Redesigning an antibody against a ginger SAUR protein

The surface this antibody Fv covered in the models was a patchwork of helices, strands and loops, including the stretch at the target's N-terminus. The target was a SAUR family protein from ginger, Zingiber officinale, and the sequence used may be just one domain of it.

Target sequence: MKVVRGHVPVLVGKEDGALEKFDVHVRAFKDPCMVTLLELAAQEFGLGHRGVLRIPCDVDHFRRMLEAIYSKS

Starting antibody: VH: EVKLEESGGGLVQPGGSMKLSCAASGFNFQHHAMDWVRQSPEKGLEWVAEIQLRYVGYAIHYAESVKGRFTVSRDDSKSSVYLQMNSLRAEDTGIYYCSGLAFDYWGQGTLVTVSA VL: QVVLTQSPGIMSASPGEKVTITCSASSSVDNIYWFQQKPGTSPKLWIYSTSNLASGVPARFRGSGSGTSYSLTISRMEAEDAATYYCQQEDDYSATFGGGTKLEIK

The predicted pose of the binder on its target:
Amino acid sequence: MKVVRGHVPVLVGKEDGALEKFDVHVRAFKDPCMVTLLELAAQEFGLGHRGVLRIPCDVDHFRRMLEAIYSKS
Amino acid sequence: EVKLEESGGGLVQPGGSMKLSCAASGFNFQHHAMDWVRQSPEKGLEWVAEIQLRYVGYAIHYAESVKGRFTVSRDDSKSSVYLQMNSLRAEDTGIYYCSGLAFDYWGQGTLVTVSA
Amino acid sequence: QVVLTQSPGIMSASPGEKVTITCSASSSVDNIYWFQQKPGTSPKLWIYSTSNLASGVPARFRGSGSGTSYSLTISRMEAEDAATYYCQQEDDYSATFGGGTKLEIK
């Protein structure tokens, strides 16, 4: 697995679904919706599970949100 | 307005130590990974160190050329990042920039000169 | 660690000329970033993720490439484009920069 500099590893998925790993570029943290999601996830699951933050969100929804954020940059 | 301001540079002898500081404003500092990058005429732009944001435990990475000699740290309550430089060498001479969000934001730089 | 080699090191272009600056990687990378720097100032993010222009960058700039071969192109040179351009990769923890290309106006 490639090391992805400038990114934050997250695990995304609903409790009853498969988890998918994303490497989120730090520039996505300019977006208030991303920040809010990460703060809520951190409150629910703490500051990273084994050094990887868990986000309880639908995988396809999260992917589309990332794509929208990256295109606005 | 995002602002990054480096300080602490100057003249130092080989083998000496120096600590650089970077004060940030105009953004939510705790949500940004921070980097140190240096620049010299001989080597151009050279990444030095990264310190990640709180959500991933402030993970730290160093360029191989500075491992064991330099220490990066941050204080989110002061919106500041630091670079402690020890065992300095002539090749460490350059302008040191503080940078945020994987180089989206840059300070003005502070000059470090390592010379006998 | 990935080594980036920029070519040419220095070049001149007249207003209106097409300019192409290349960045070669020693091994395959997913993306290249480009920075513009003018004398006495800090670098500015210019092109991110290979082909996306940063905010405020004129549309005459284009980034392209894949694998080990990447380029920055200016369709029509303007005097304000004279600067040094650096490519950068982030496929490993070492954020390797290219050696720079100094672009001068004639």

All structures and binding effects here were predicted by a model, and none was measured. Residues are numbered sequentially along each chain, not by an antibody scheme. Each change was made to the best design so far, called the working design, and compared with it.

Design 1. Heavy-chain F103→I replaced an aromatic ring in CDR-H3 with a branched aliphatic group. The starting antibody had no reliable pose, so its contacts were unknown. The design ranked worse and was also poorly placed, leaving the cause unclear.

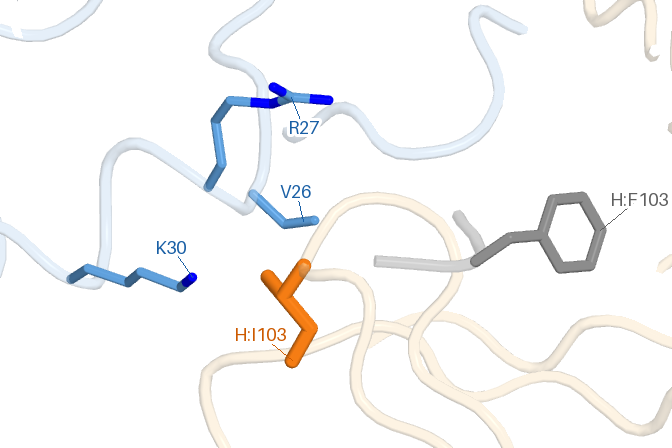
Heavy-chain F103→I near target V26, R27 and K30, with the old binder overlaid on the new pose; in the close-ups the old side chain is gray, the new one orange and the target's residues blue. In every panel, a dashed line is a polar contact in that particular model; the text follows the consensus of the predictions, so the two can differ.

Design 2. Next door, heavy-chain D104→N removed a negative charge whose partners were likewise unknown. The predicted effect was negative. The charge may have been useful, but the pose stayed too uncertain to tell.

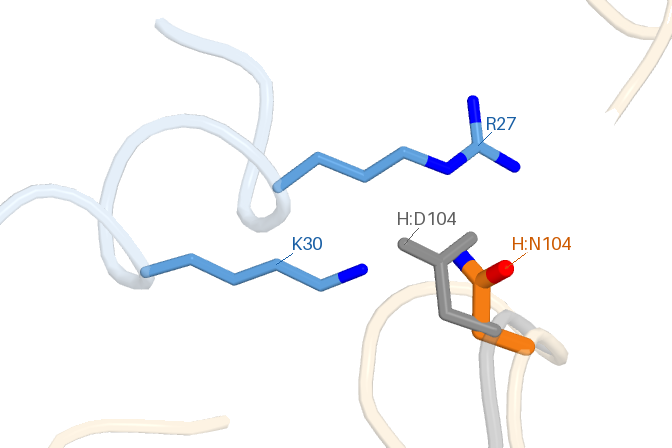
Heavy-chain D104→N with target R27 and K30.

Design 3. Heavy-chain F103→V put a still smaller group in place of the CDR-H3 ring. It was predicted to be deleterious, again without a settled pose. Together with isoleucine, this suggested that the position needed bulk or aromatic character.

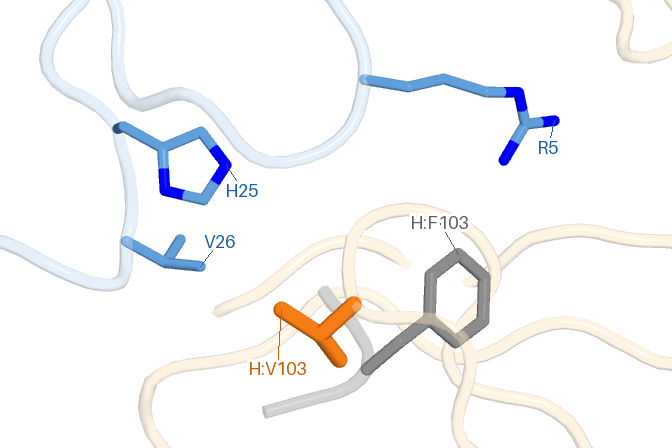
Heavy-chain F103→V with target R5, H25 and V26.

Design 4. Light-chain Y48→M exchanged a framework tyrosine, with no assignable contacts, for a flexible hydrophobic side chain. The change was predicted to be neutral. The pose remained uncertain, and tyrosine stayed.

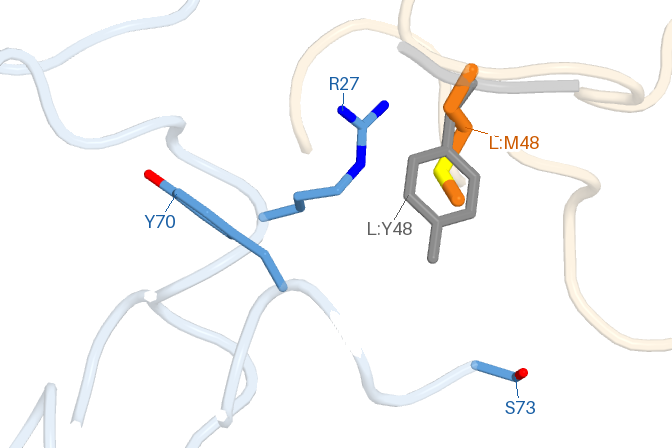
Light-chain Y48→M with target R27, Y70 and S73.

Design 5. Light-chain S94→A removed a CDR-L3 hydroxyl whose contacts were unknown. The design ranked about the same and was set aside. Alanine made no consistent contact with the target, so this side chain probably mattered little.

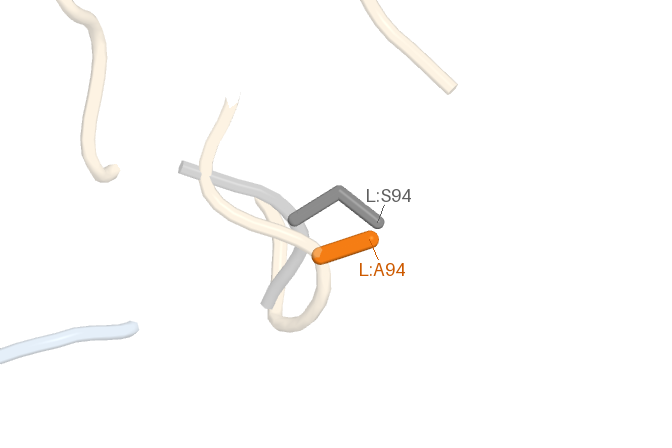
Light-chain S94→A, with no target residue near enough to draw.

Design 6. Heavy-chain A33→Y replaced a CDR-H1 methyl group, also without known partners, with a large ring. This antibody was predicted to bind worse. Crowding was possible, though no dependable pose emerged to show it.

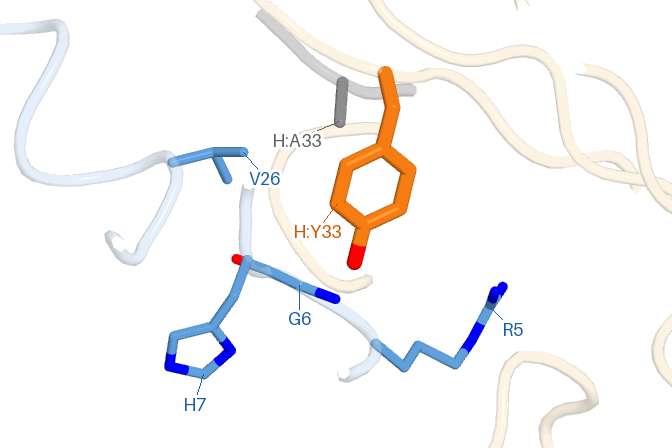
Heavy-chain A33→Y with target R5, G6, H7 and V26.

Design 7. Light-chain Y93→D swapped an aromatic residue in CDR-L3 for a short acid; the tyrosine's contacts could not be read. The design ranked far better and became the working design, now with an interpretable pose. Aspartate only grazed target R5, too little to explain such a gain. Extra negative charge near that arginine may have helped, as may removing the ring.

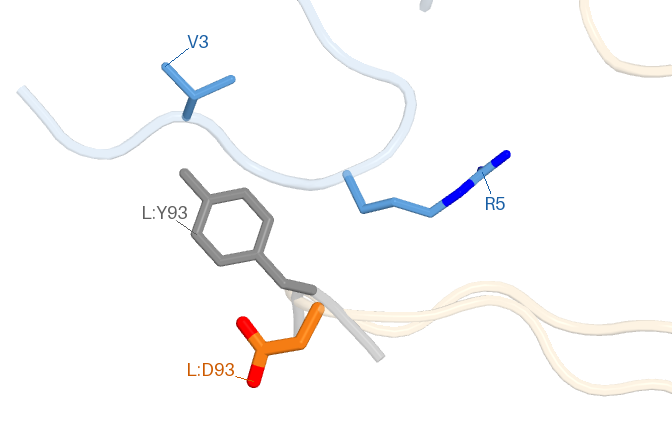
Light-chain Y93→D with target V3 and R5.

Design 8. Heavy-chain H31→F altered a CDR-H1 histidine that rested against target V35 and E39 and hydrogen-bonded to E39. The predicted effect was negative. Phenylalanine touched both residues but could not make the hydrogen bond, a likely cause. Packing was also lost between heavy-chain R54 and target L47, heavy-chain Y55 and target L38, and light-chain E90 and target H25.

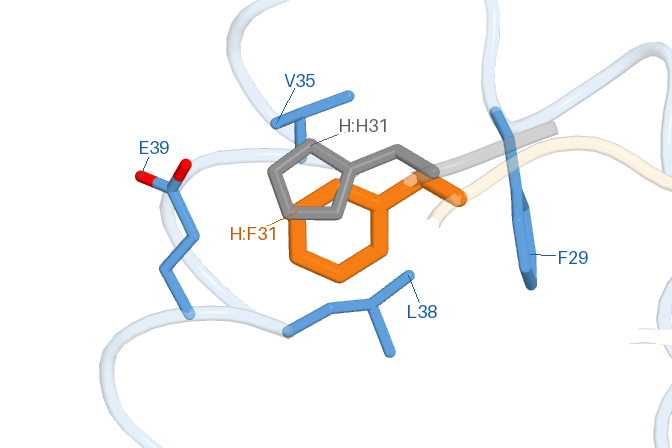
Heavy-chain H31→F with target F29, V35, L38 and E39.

Design 9. Heavy-chain L53→N made a CDR-H2 position polar where leucine had nestled against target V8 and F29. The design was predicted to bind far worse, and its pose became unreliable. An amide was probably a poor match for two hydrophobic neighbors that offered no side-chain hydrogen bonds.

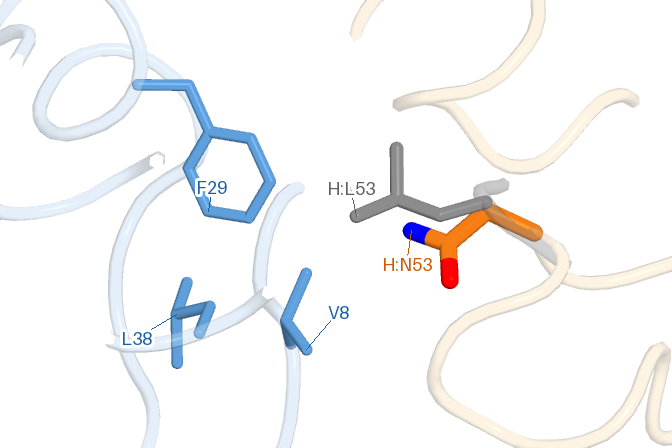
Heavy-chain L53→N with target V8, F29 and L38.

Design 10. Heavy-chain Q52→N shortened a CDR-H2 amide that hydrogen-bonded to the backbone of target H7. The change was predicted to be beneficial and joined light-chain D93 in the working design. Asparagine kept the bond, while heavy-chain H61 lost its packing against target V3. These contacts did not explain the gain, though a shorter side chain may have held the bond with less freedom to move.

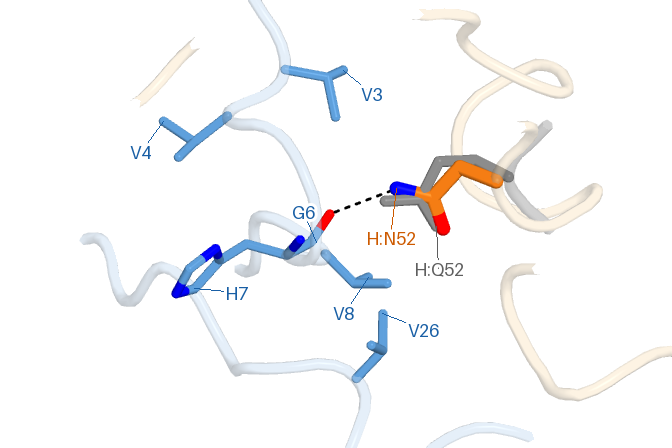
Heavy-chain Q52→N with target V3, V4, G6, H7, V8 and V26.

Design 11. Heavy-chain V56→T introduced a hydroxyl where a CDR-H2 valine lay against target V3, V8 and P9. The ranking was essentially unchanged, so valine was retained. Threonine lost P9 but kept both target valines, and its similar branched shape was apparently enough.

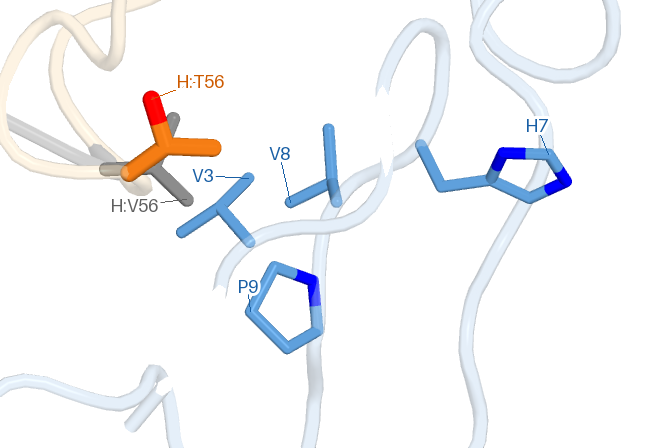
Heavy-chain V56→T with target V3, H7, V8 and P9.

Design 12. Heavy-chain Y55→F took the hydroxyl off a CDR-H2 ring that contacted target A42 and L47. The predicted effect was neutral, and the change was not kept. Phenylalanine sat against target F29, L38, E39, A42 and L53 but left L47, while heavy-chain H31 stopped packing against target E39. The hydroxyl seemed dispensable, and the new neighbors brought no net advantage.

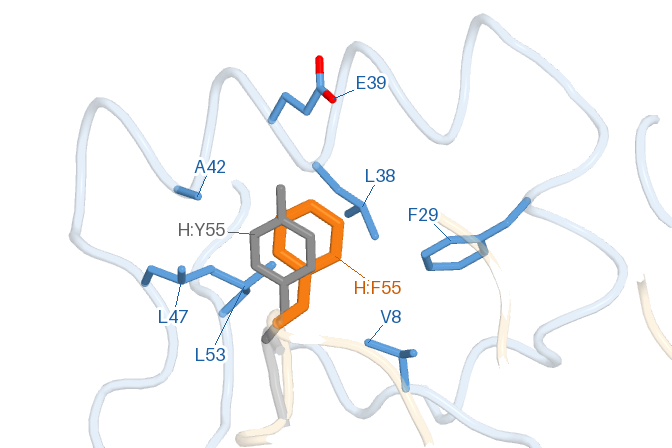
Heavy-chain Y55→F with target V8, F29, L38, E39, A42, L47 and L53.

Design 13. Heavy-chain L53→N was tried again, this time beside heavy-chain N52, with leucine still contacting target V8 and F29. It ranked far worse. Asparagine only brushed those residues, supporting the inference that this spot needed hydrophobic packing.

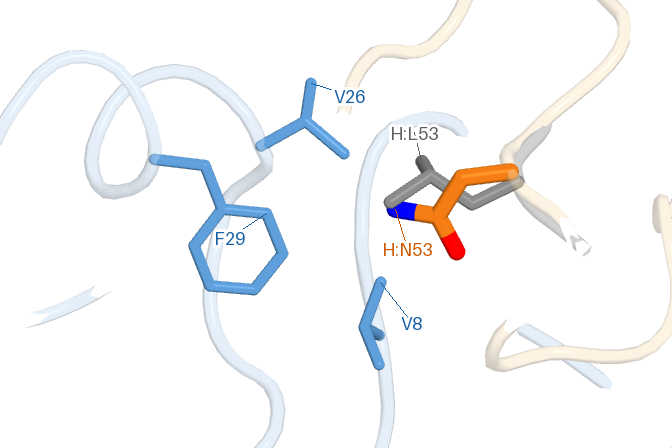
Heavy-chain L53→N with target V8, V26 and F29.

Design 14. Heavy-chain Y55→S cut the tyrosine that met target A42 and L47 down to a small polar group. The change was predicted to be strongly deleterious. Serine made only glancing contact with target L47, G48, G51 and L53. Since phenylalanine was tolerated, the ring's large nonpolar surface was probably what counted.

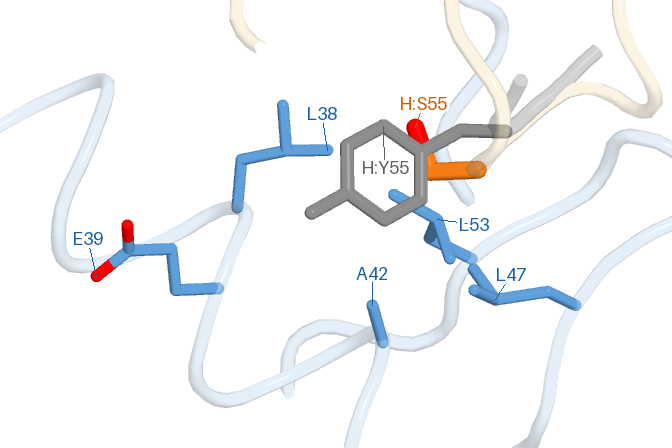
Heavy-chain Y55→S with target L38, E39, A42, L47 and L53.

Design 15. Light-chain E90→N shortened and neutralized a CDR-L3 glutamate that formed a salt bridge with target R5 and both packed against and hydrogen-bonded to target H25. The predicted effect was strongly negative, and the antibody could no longer be placed reliably. Asparagine presumably lacked the charge and reach to serve both partners.

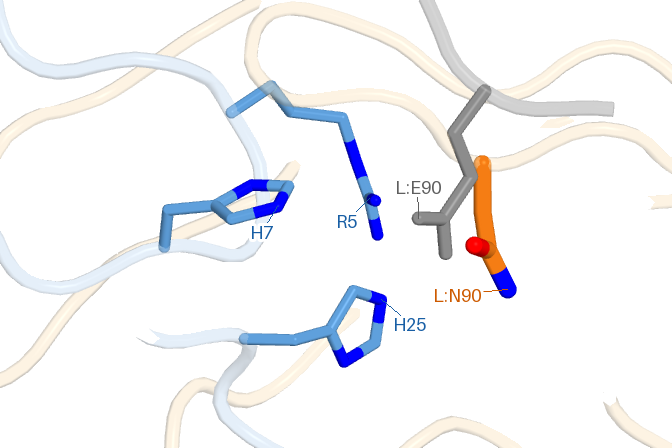
Light-chain E90→N, overlaid on the earlier design's pose, with target R5, H7 and H25.

Design 16. Light-chain Y33→R put a positive charge in CDR-L1, where tyrosine lightly touched target H25 and R27. The design ranked worse. Arginine found no stable contact, perhaps because target R27 repelled it. Light-chain S49 lost its hydrogen bond to target R27, and light-chain D92 lost its packing on target V4 and its backbone bond to R5. In exchange, light-chain D93 gained packing on target R5 and a bond to its backbone, and heavy-chain Y55 reached target L53.

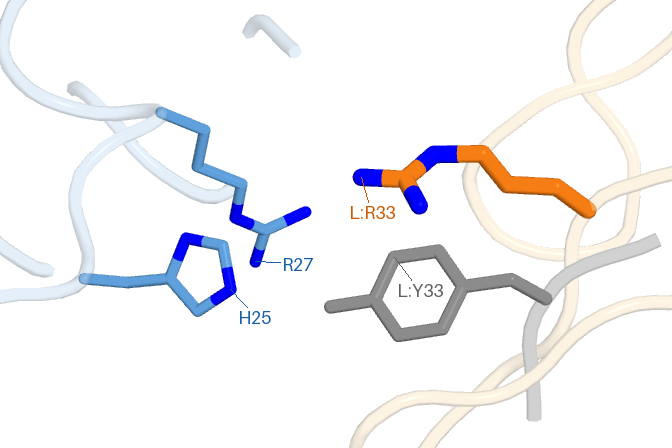
Light-chain Y33→R with target H25 and R27.

The best overall was design 10, carrying light-chain Y93→D and heavy-chain Q52→N. It ranked far better than the start, with a moderately confident predicted interface.

Final antibody: VH: EVKLEESGGGLVQPGGSMKLSCAASGFNFQHHAMDWVRQSPEKGLEWVAEINLRYVGYAIHYAESVKGRFTVSRDDSKSSVYLQMNSLRAEDTGIYYCSGLAFDYWGQGTLVTVSA VL: QVVLTQSPGIMSASPGEKVTITCSASSSVDNIYWFQQKPGTSPKLWIYSTSNLASGVPARFRGSGSGTSYSLTISRMEAEDAATYYCQQEDDDSATFGGGTKLEIK

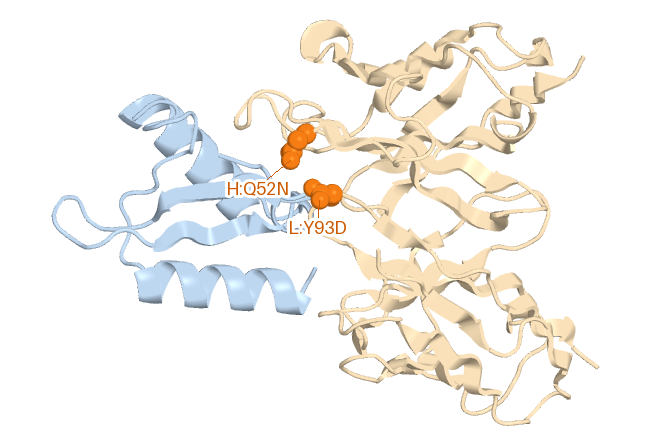
The whole final complex, with the target pale blue, the binder pale orange and the side chains that differ from the start as orange spheres.

The predictions favored an acidic, partly aromatic pocket for target R5. It formed salt bridges with heavy-chain D35 and E50 and light-chain E90, and lay against heavy-chain W47, H61 and F103, with light-chain D93 nearby. Heavy-chain D104 paired with target K30. Of the salt-bridging acids, only E90 was changed from a readable pose, and its predicted loss was large.

The target's hydrophobic surface was best matched by leucine at heavy-chain 53, against V8 and F29, and an aromatic ring at heavy-chain 55, near A42 and L47. Valine or threonine served at heavy-chain 56. Polar groups were favored where they had partners: asparagine at heavy-chain 52 for the backbone of target H7, and histidine at heavy-chain 31 for target E39.

The predictions argued against small polar residues at heavy-chain 53 or 55, removing the acid at light-chain 90, phenylalanine at heavy-chain 31 and arginine at light-chain 33. More tentatively, because those designs lacked reliable poses, they also favored keeping heavy-chain A33 small, F103 aromatic and D104 charged.